Q: The target is elongation factor P from Erythrobacteraceae, possibly a single domain of it, and the binder is a 94-residue minibinder.

Target: MGKSIASRFDHIDIEKSTLRAVIINDDELTLEMDFCLEPQHPDYEEPGEDEECCWHPGLLKFAGISKLQLDRRETDKDGIQRRFAIQKFNIEGTKFDMECEWGDIHLAARSIRVLTE

Starting design: MPIKALKGNRVIGENGFIFRVYPKDPKKVEKFLEKNKKKIEELKKKVKKKPVKIRFKKGKDVFNVTAKDEEEVLEAMITGKVLFGNPEITEIEQ

Predicted starting complex, target first:
Amino acid sequence: MGKSIASRFDHIDIEKSTLRAVIINDDELTLEMDFCLEPQHPDYEEPGEDEECCWHPGLLKFAGISKLQLDRRETDKDGIQRRFAIQKFNIEGTKFDMECEWGDIHLAARSIRVLTE
Amino acid sequence: MPIKALKGNRVIGENGFIFRVYPKDPKKVEKFLEKNKKKIEELKKKVKKKPVKIRFKKGKDVFNVTAKDEEEVLEAMITGKVLFGNPEITEIEQ
């Protein structure tokens, strides 16, 4: 039995975190994230002089998805944007809501997994 | 026009590092594209003039995407197939 979903975000500043990519497999949606770690996080390191945050890669994996509303915004002309700022991020029970520069994602999932390795 | 990325289990447009789709069965995706060939060609003609917004539905589940060129139209069709299997596909006016 794993830790609660809420504890998987302990010492992570979600509002400063970014989305890198949306990955779709059959029946599974994965968000490739750059998490902004807070100093109390066990993996925290002081950011480099050119970095706003201590960035740590992570994945959010959603399986058993229902009530999916996925809206991808038009990409920029060159398609070179690599970090999408997050405006809204909420996990509440089985529901996930995120609004960001990439687009908007709303869903219910039977399984929500956070992978930070 | 075939997508080179379908030769593996990954569909990649020129800007493939921000949206990645990995069909389990690429042959089913190819059949889906052939089945929808007329709709794809219609969308490709429209997208040459301006971006098109496409909606894929399966019951209450929805995937909306604004495609800016022909490659993104194909990417959208593939994604809709992978997400929903046999989605209802409509063009949404902007």
């Amino acid at each position: 039995m794993g830790k609660s979903i809420a504890s998987r975000f302990d010492h992570i500043d979600i509002e400063k975190s970014t989305l890198r990519a949306v990955i779709i497999n059959d029946d599974e949606l994965t968000l490739e994230m750059d998490f902004c770690l807070e100093p109390q996080h066990p993996d925290y390191e002081e950011p480099g002089e050119d970095e706003e945050c201590c960035w740590h890669p992570g994945l959010l994996k959603f399986a058993g998805i229902s009530k999916l509303q996925l809206d991808r915004r038009e990409t920029d002309k060159d398609g070179i944007q690599r970090r999408f700022a997050i405006q809204k991020f909420n996990i509440e029970g089985t529901k996930f809501d995120m609004e960001c520069e990439w687009g908007d994602i709303h869903l219910a999932a039977r399984s929500i997994r956070v992978l930070t390795e | 026009m075939p997508i080179k990325a379908l030769k593996g289990n990954r569909v990649i447009g020129e800007n493939g590092f921000i949206f990645r789709v990995y069909p389990k069965d690429p042959k089913k995706v190819e059949k889906f594209l052939e089945k929808n060939k007329k709709k794809i060609e219609e969308l490709k003609k429209k997208v040459k003039k301006k971006p098109v917004k496409i909606r894929f539905k399966k019951g209450k589940d929805v995937f909306n995407v604004t495609a800016k060129d022909e490659e993104e139209v194909l990417e959208a069709m593939i994604t809709g197939k992978v997400l929903f299997g046999n989605p209802e596909i409509t063009e949404i006016e902007q």

How does the binder sit?

A: All structures and binding changes here are computed predictions, not laboratory measurements. The binder pairs backbone to backbone with two target strands. Its stretch from Ile18 to Tyr22 runs along target Val22 to Ile24, while its third strand, Asp61 to Thr66, follows target Leu68 to Arg72. A binder helix adds salt bridges to target Arg72 and packs against target Ile24 and Leu68.

Q: What is the likely effect of E75R on binding?

A: It likely impairs it. Glu75, on the binder's helix, forms a salt bridge with target Arg72. Arginine puts a like charge there and finds no lasting partner. The pose shifts, and binder Arg20 also loses its salt bridge to target Glu32.

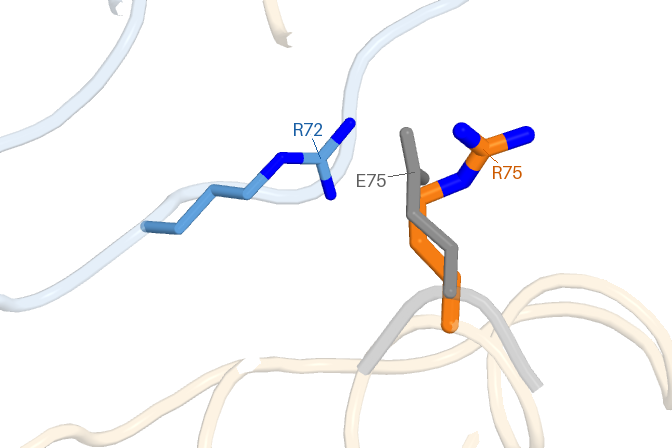
E75R beside target Arg72, with the old side chain gray, the new one orange and target residues blue. Throughout, dashed lines are the polar contacts of just the one model drawn; some don't hold up in repeat predictions, and the text doesn't count them.

Q: How would binding shift if the binder took on F84H?

A: It would likely weaken. Binder Phe84, on the same helix, rests against target Leu68, and histidine loses that contact. A smaller, more polar ring is probably a poorer partner for leucine.

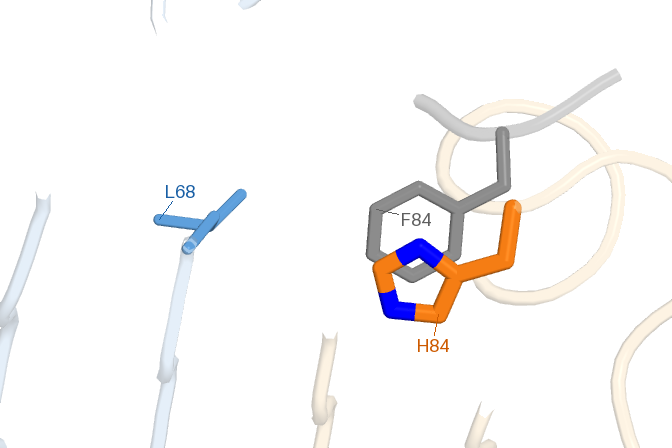
F84H with target Leu68.

Q: Do R20H, V21I and N64L together compromise recognition of the target?

A: Yes, predicted recognition suffers. The strand pairing survives, but binder His20 lacks arginine's salt bridge to target Glu32, and binder Leu64 lacks asparagine's hydrogen bond to target Asp71. Binder position 21 only grazes target Ile24 either way. The lost polar contacts are plausible causes, though their effects cannot be separated.

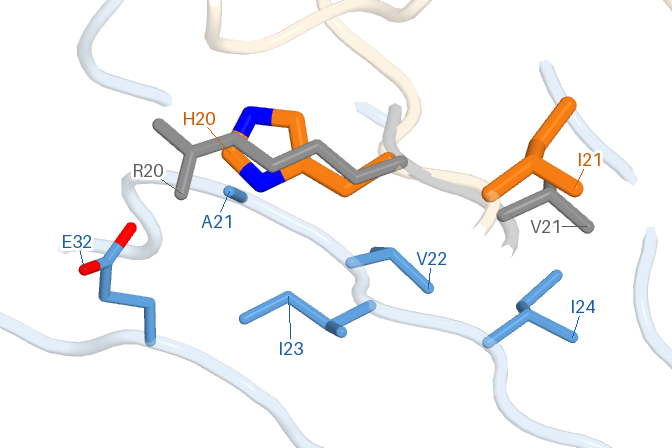
R20H and V21I with target Ala21 to Ile24 and Glu32.

Q: Could you tell me whether N15D, V62Y and L83Q improve affinity?

A: No, predicted affinity drops sharply, and no reliable binding arrangement emerges. Beforehand, the binder's loop residue Asn15 touches target Gly79, its Val62 pairs with target Leu68 and Leu70, and its Leu83 packs against target Ile24. Crowding at the strand or polarity against isoleucine could be responsible, but there is no trustworthy structure to check.

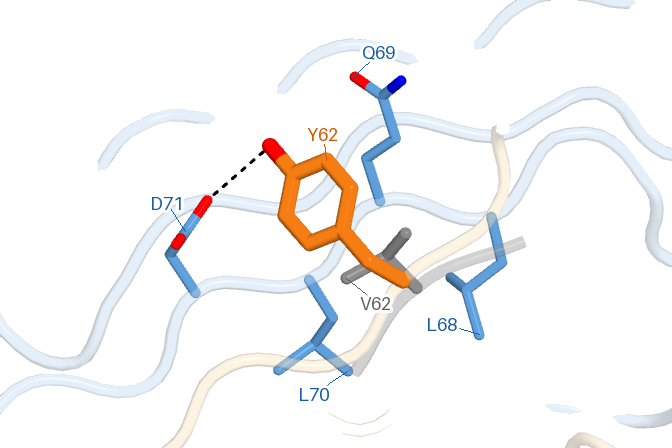
V62Y with target Leu68 to Asp71.

Q: How would F63Y change the binder's engagement with the target?

A: It is predicted to strengthen engagement greatly, and this variant becomes the running best. On the binder's third strand, Phe63 packs against target Leu70; tyrosine keeps that contact and also reaches target Arg72. The added hydroxyl may suit a site between a hydrocarbon side chain and a charged one. The pose also shifts, gaining some contacts and losing others, including the salt bridge to target Glu32, so the benefit may not be purely local.

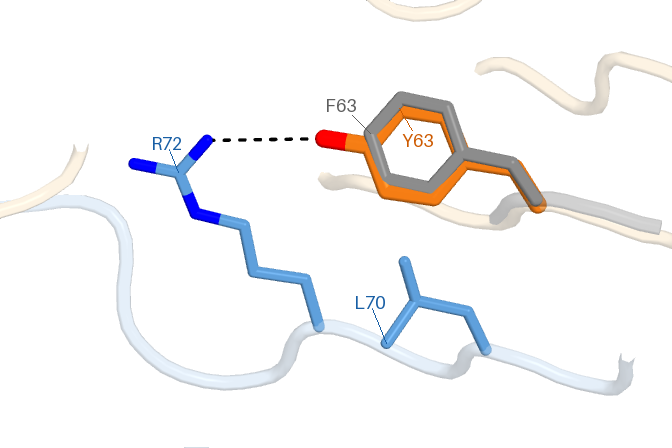
F63Y with target Leu70 and Arg72.

Q: Is binding gained or reduced with N15F, Y22G and V82L?

A: Much reduced, the prediction says. In a shifted pose, binder Phe15 reaches target Arg72 and Trp102. But Gly22 gives up tyrosine's packing on target Ile23 and its backbone pairing with target Ile24, while Leu82 loses valine's hold on target Asn25 and Asp26. Flexible glycine may loosen the strand, though it is not tested alone.

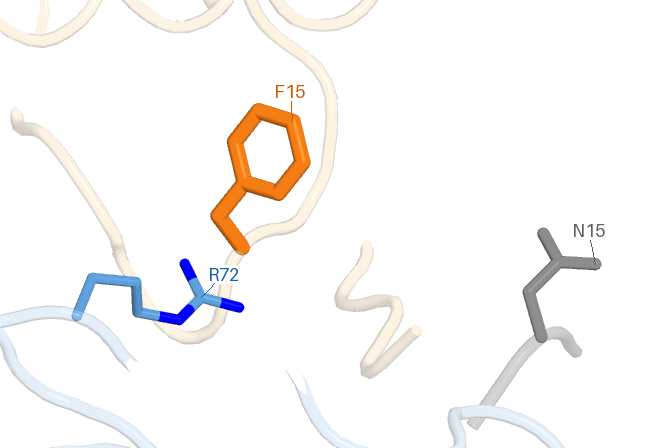
N15F with target Arg72, the old binder laid onto the new pose.

Q: Would you expect I18P, F19L and K35E to improve, impair or maintain binding?

A: They likely improve it, and all three join F63Y in the running best. Binder Pro18 keeps the backbone bond to target Val22, trades contacts with target Arg20 and Ala21 for packing on target Phe84, and bonds through the backbone to target Trp102. Binder Leu19 covers target Val22, Ile24 and Arg72 as phenylalanine did, though not Trp102. The salt bridge to target Glu32 returns, and binder position 35 stays out of contact. Proline may steady the loop leading into the strand, but the credit belongs to the set.

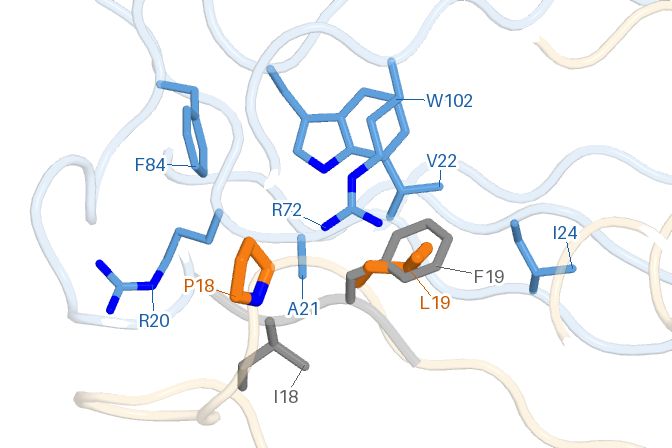
I18P and F19L with target Val22, Ile24, Arg72, Phe84 and Trp102.

Q: How would binding respond to L83A?

A: It would probably weaken a great deal. Leu83 on the binder's helix packs against target Ile24, which alanine scarcely reaches. With no other substitution present, this suggests that the site needs hydrophobic bulk, consistent with the poor showing of the variant containing L83Q.

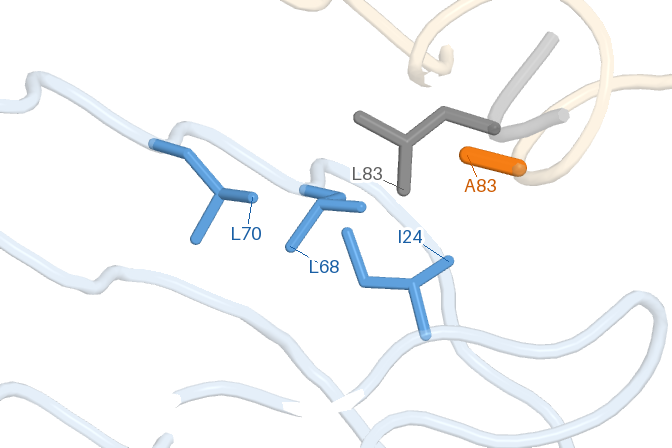
L83A with target Ile24, Leu68 and Leu70.

Q: Is recognition compromised by V11L, G13F and L19E?

A: Yes, severely in the prediction. Binder loop positions 11 and 13 have no stable target contact before or after. Binder Glu19 gains a salt bridge to target Arg72 but abandons leucine's packing on target Val22 and Ile24. A charge probably cannot replace that nonpolar cover, although the loop substitutions could also disturb the binder's shape.

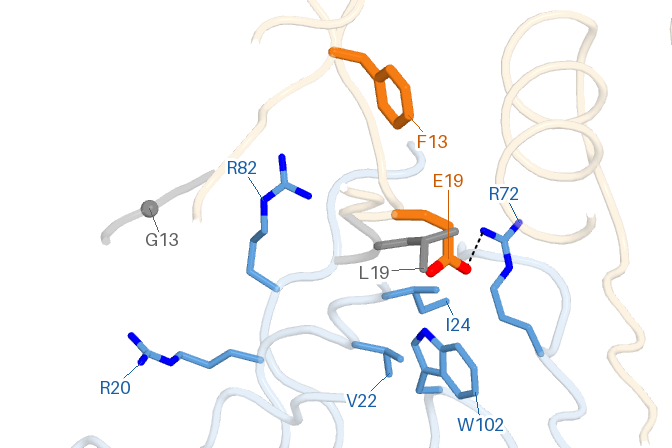
L19E and G13F with target Val22, Ile24, Arg72 and Trp102.

Q: Does affinity improve with F17Y, R20N and K60N?

A: No, it is expected to drop, and the binder docks differently. Its residue 17 leaves target Lys77. Its Asn20 lies against target Lys67, without arginine's strand pairing or salt bridge, and its Asn60 lacks lysine's backbone bond to target Gln69. With the whole pose changed, no single cause stands out.

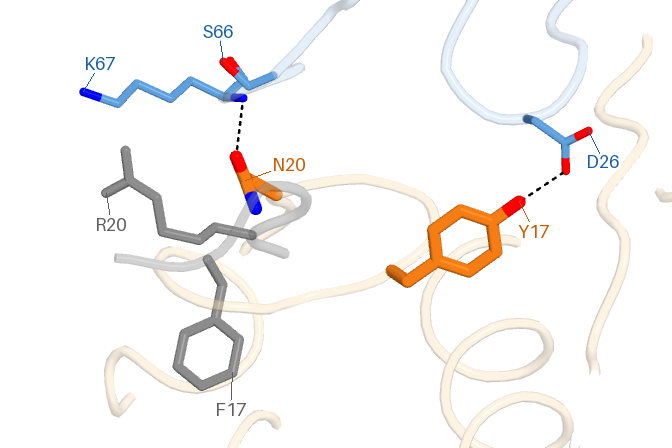
R20N and F17Y with target Asp26, Ser66 and Lys67, the old binder laid onto the new pose.

Q: What would F17M, L19M and R20H do to engagement?

A: They are predicted to weaken it greatly. Binder Met19 keeps leucine's partners and adds target Trp102, but Met17 loses target Lys77, and His20 again lacks the salt bridge to target Glu32. Those losses may contribute, though they hardly explain so large a fall.

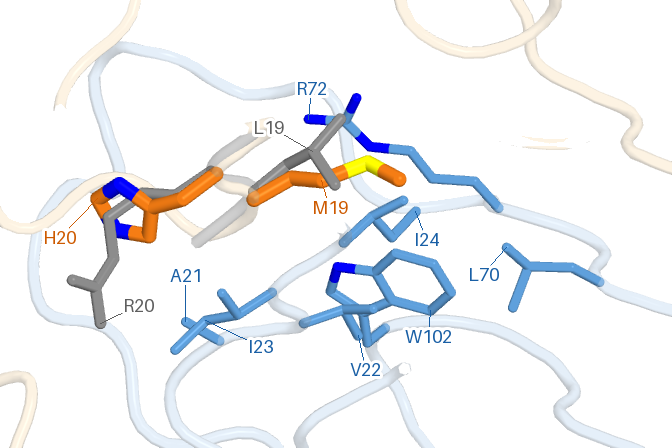
L19M and R20H with target Ala21 to Ile24, Leu70, Arg72 and Trp102.

Q: Does N64Y gain or reduce binding?

A: Computed binding is reduced. Binder Asn64 pairs with the backbone of target Leu70 and Arg72 and hydrogen-bonds to target Asp71. Tyrosine pairs with target Leu68 and Leu70 instead, suggesting that the strand slips by two residues. Like the earlier leucine, it loses the Asp71 bond, so a small polar side chain seems preferable.

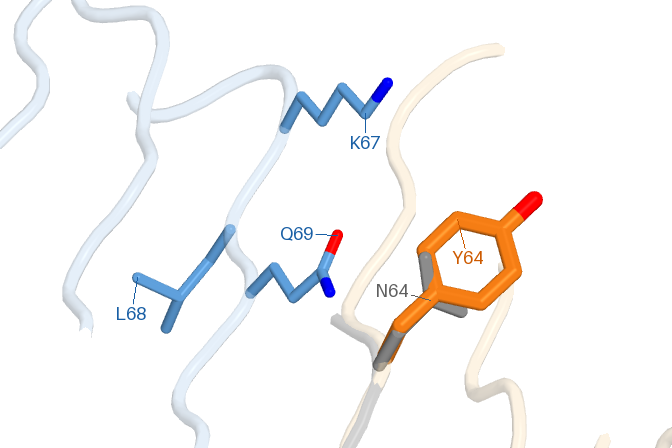
N64Y with target Lys67, Leu68 and Gln69, the old binder laid onto the new pose.

Q: What is your estimate for E14D, Y22E and E72D?

A: They likely maintain binding, and the running best stays as it is. Binder position 14 remains out of contact. Binder Glu22 preserves tyrosine's packing on target Ile23 and pairing with target Ile24, so a ring seems unnecessary there. On the binder's helix, Asp72 exchanges a hydrogen bond to target Thr75 for a salt bridge to target Lys77, which binder Glu71 releases.

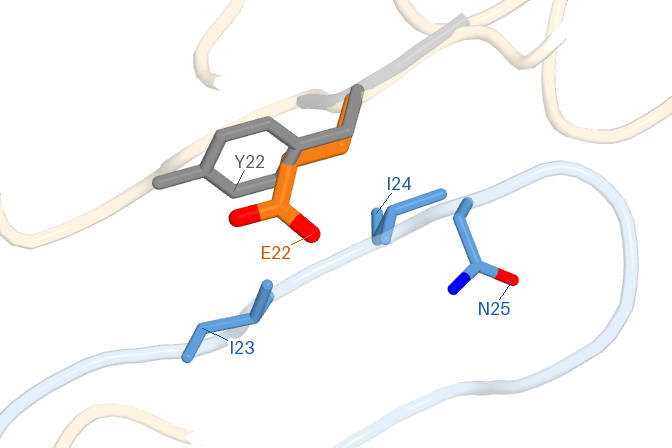
Y22E with target Ile23, Ile24 and Asn25.

Q: Which way would binding move with I12K, L19I and E72K?

A: It would likely weaken. Binder Lys12 only brushes target Gly79, and Ile19 touches target Trp102 but loses target Val22. Binder Lys72 gives up glutamate's bond to target Thr75 and puts positive charge near target Arg72. The pose shifts, perhaps through repulsion, altered packing or both.

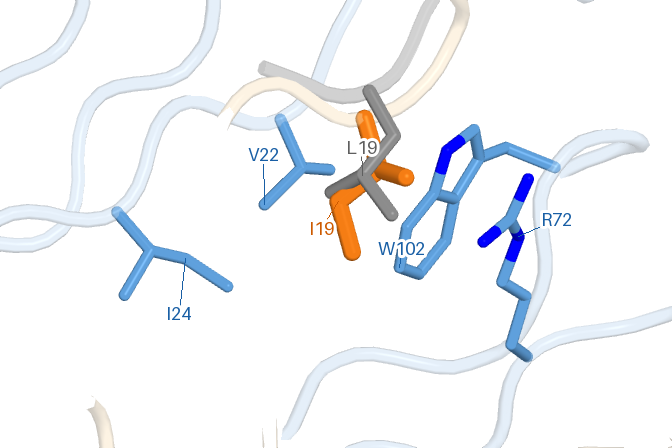
L19I with target Val22, Ile24, Arg72 and Trp102.

Q: Does E71D compromise recognition?

A: No, predicted recognition is essentially unaffected, and the substitution is not carried forward. The shorter aspartate loses the salt bridge from the binder's helix to target Lys77, which suggests that this pairing contributes little.

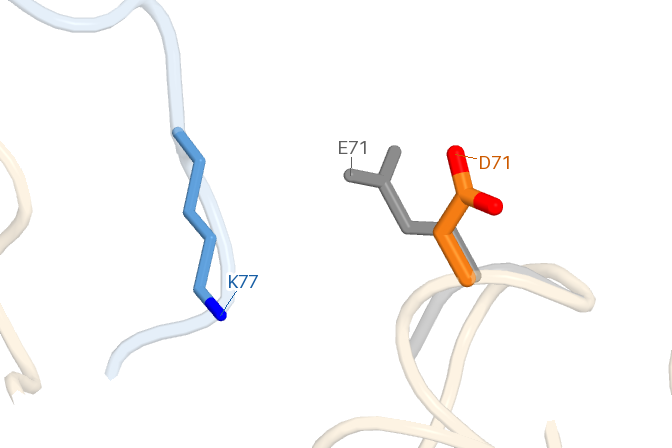
E71D with target Lys77.

Q: Can you say whether K60M improves affinity?

A: It does not; modelled affinity drops. Binder Lys60, in the loop before the third strand, makes a backbone hydrogen bond to target Gln69. Methionine ends up against target Arg82 in a different pose. The variant containing K60N also redocks, so lysine may help set the orientation, though a backbone contact does not explain why.

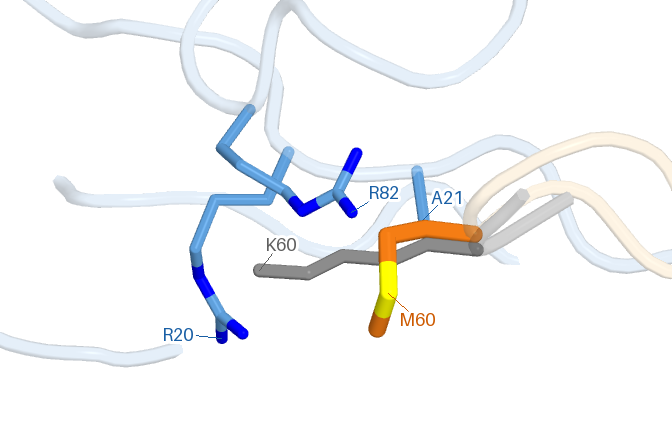
K60M with target Arg20, Ala21 and Arg82, the old binder laid onto the new pose.

Q: How would R20E, K24E and E75D alter engagement?

A: They weaken predicted engagement greatly. Binder Glu20 keeps its backbone pairing but loses target Ile23 and Glu32, and binder Glu24 loses lysine's contacts with target Asp26 and Asp27. Binder Asp75 still pairs with target Arg72 as the pose shifts. Two charge reversals facing acidic residues are the likeliest explanation.

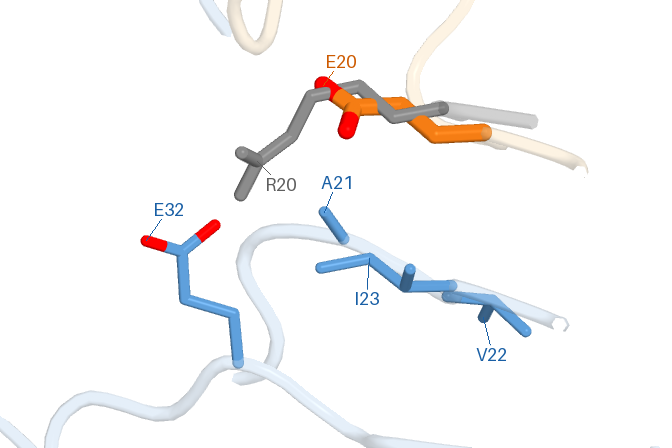
R20E with target Ala21, Val22, Ile23 and Glu32.

Q: Which design is best overall?

A: The one carrying F63Y, I18P, F19L and K35E, which is predicted to bind far better than the start, with a confidently modelled interface.

Final design: MPIKALKGNRVIGENGFPLRVYPKDPKKVEKFLEENKKKIEELKKKVKKKPVKIRFKKGKDVYNVTAKDEEEVLEAMITGKVLFGNPEITEIEQ

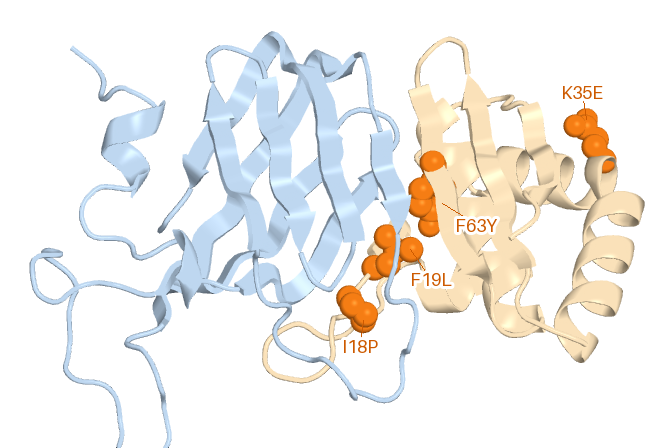
The final complex, with the target pale blue, the binder pale orange and side chains that differ from the start as orange spheres.

Q: What does this target want from a binder?

A: The predictions favor backbone pairing along both target strands, supported by nonpolar packing. On the binder, that means Tyr63 against target Leu70, Leu83 against target Ile24, Phe84 against target Leu68, and Pro18 with Leu19 around target Val22. They also favor a small polar Asn64 beside target Asp71, and keeping Lys60.

Favored charges complement the target: binder Arg20 and Lys24 face target Glu32, Asp26 and Asp27, while binder Glu75 faces target Arg72. Evidence for Arg20 and Lys24 comes only from combined substitutions. Binder position 22 appears to tolerate glutamate, and positions 71 and 72 aspartate.

The predictions disfavor shrinking binder Leu83, making its hydrophobic contacts polar, putting a bulky ring at its position 64, and bringing positive charge up against target Arg72.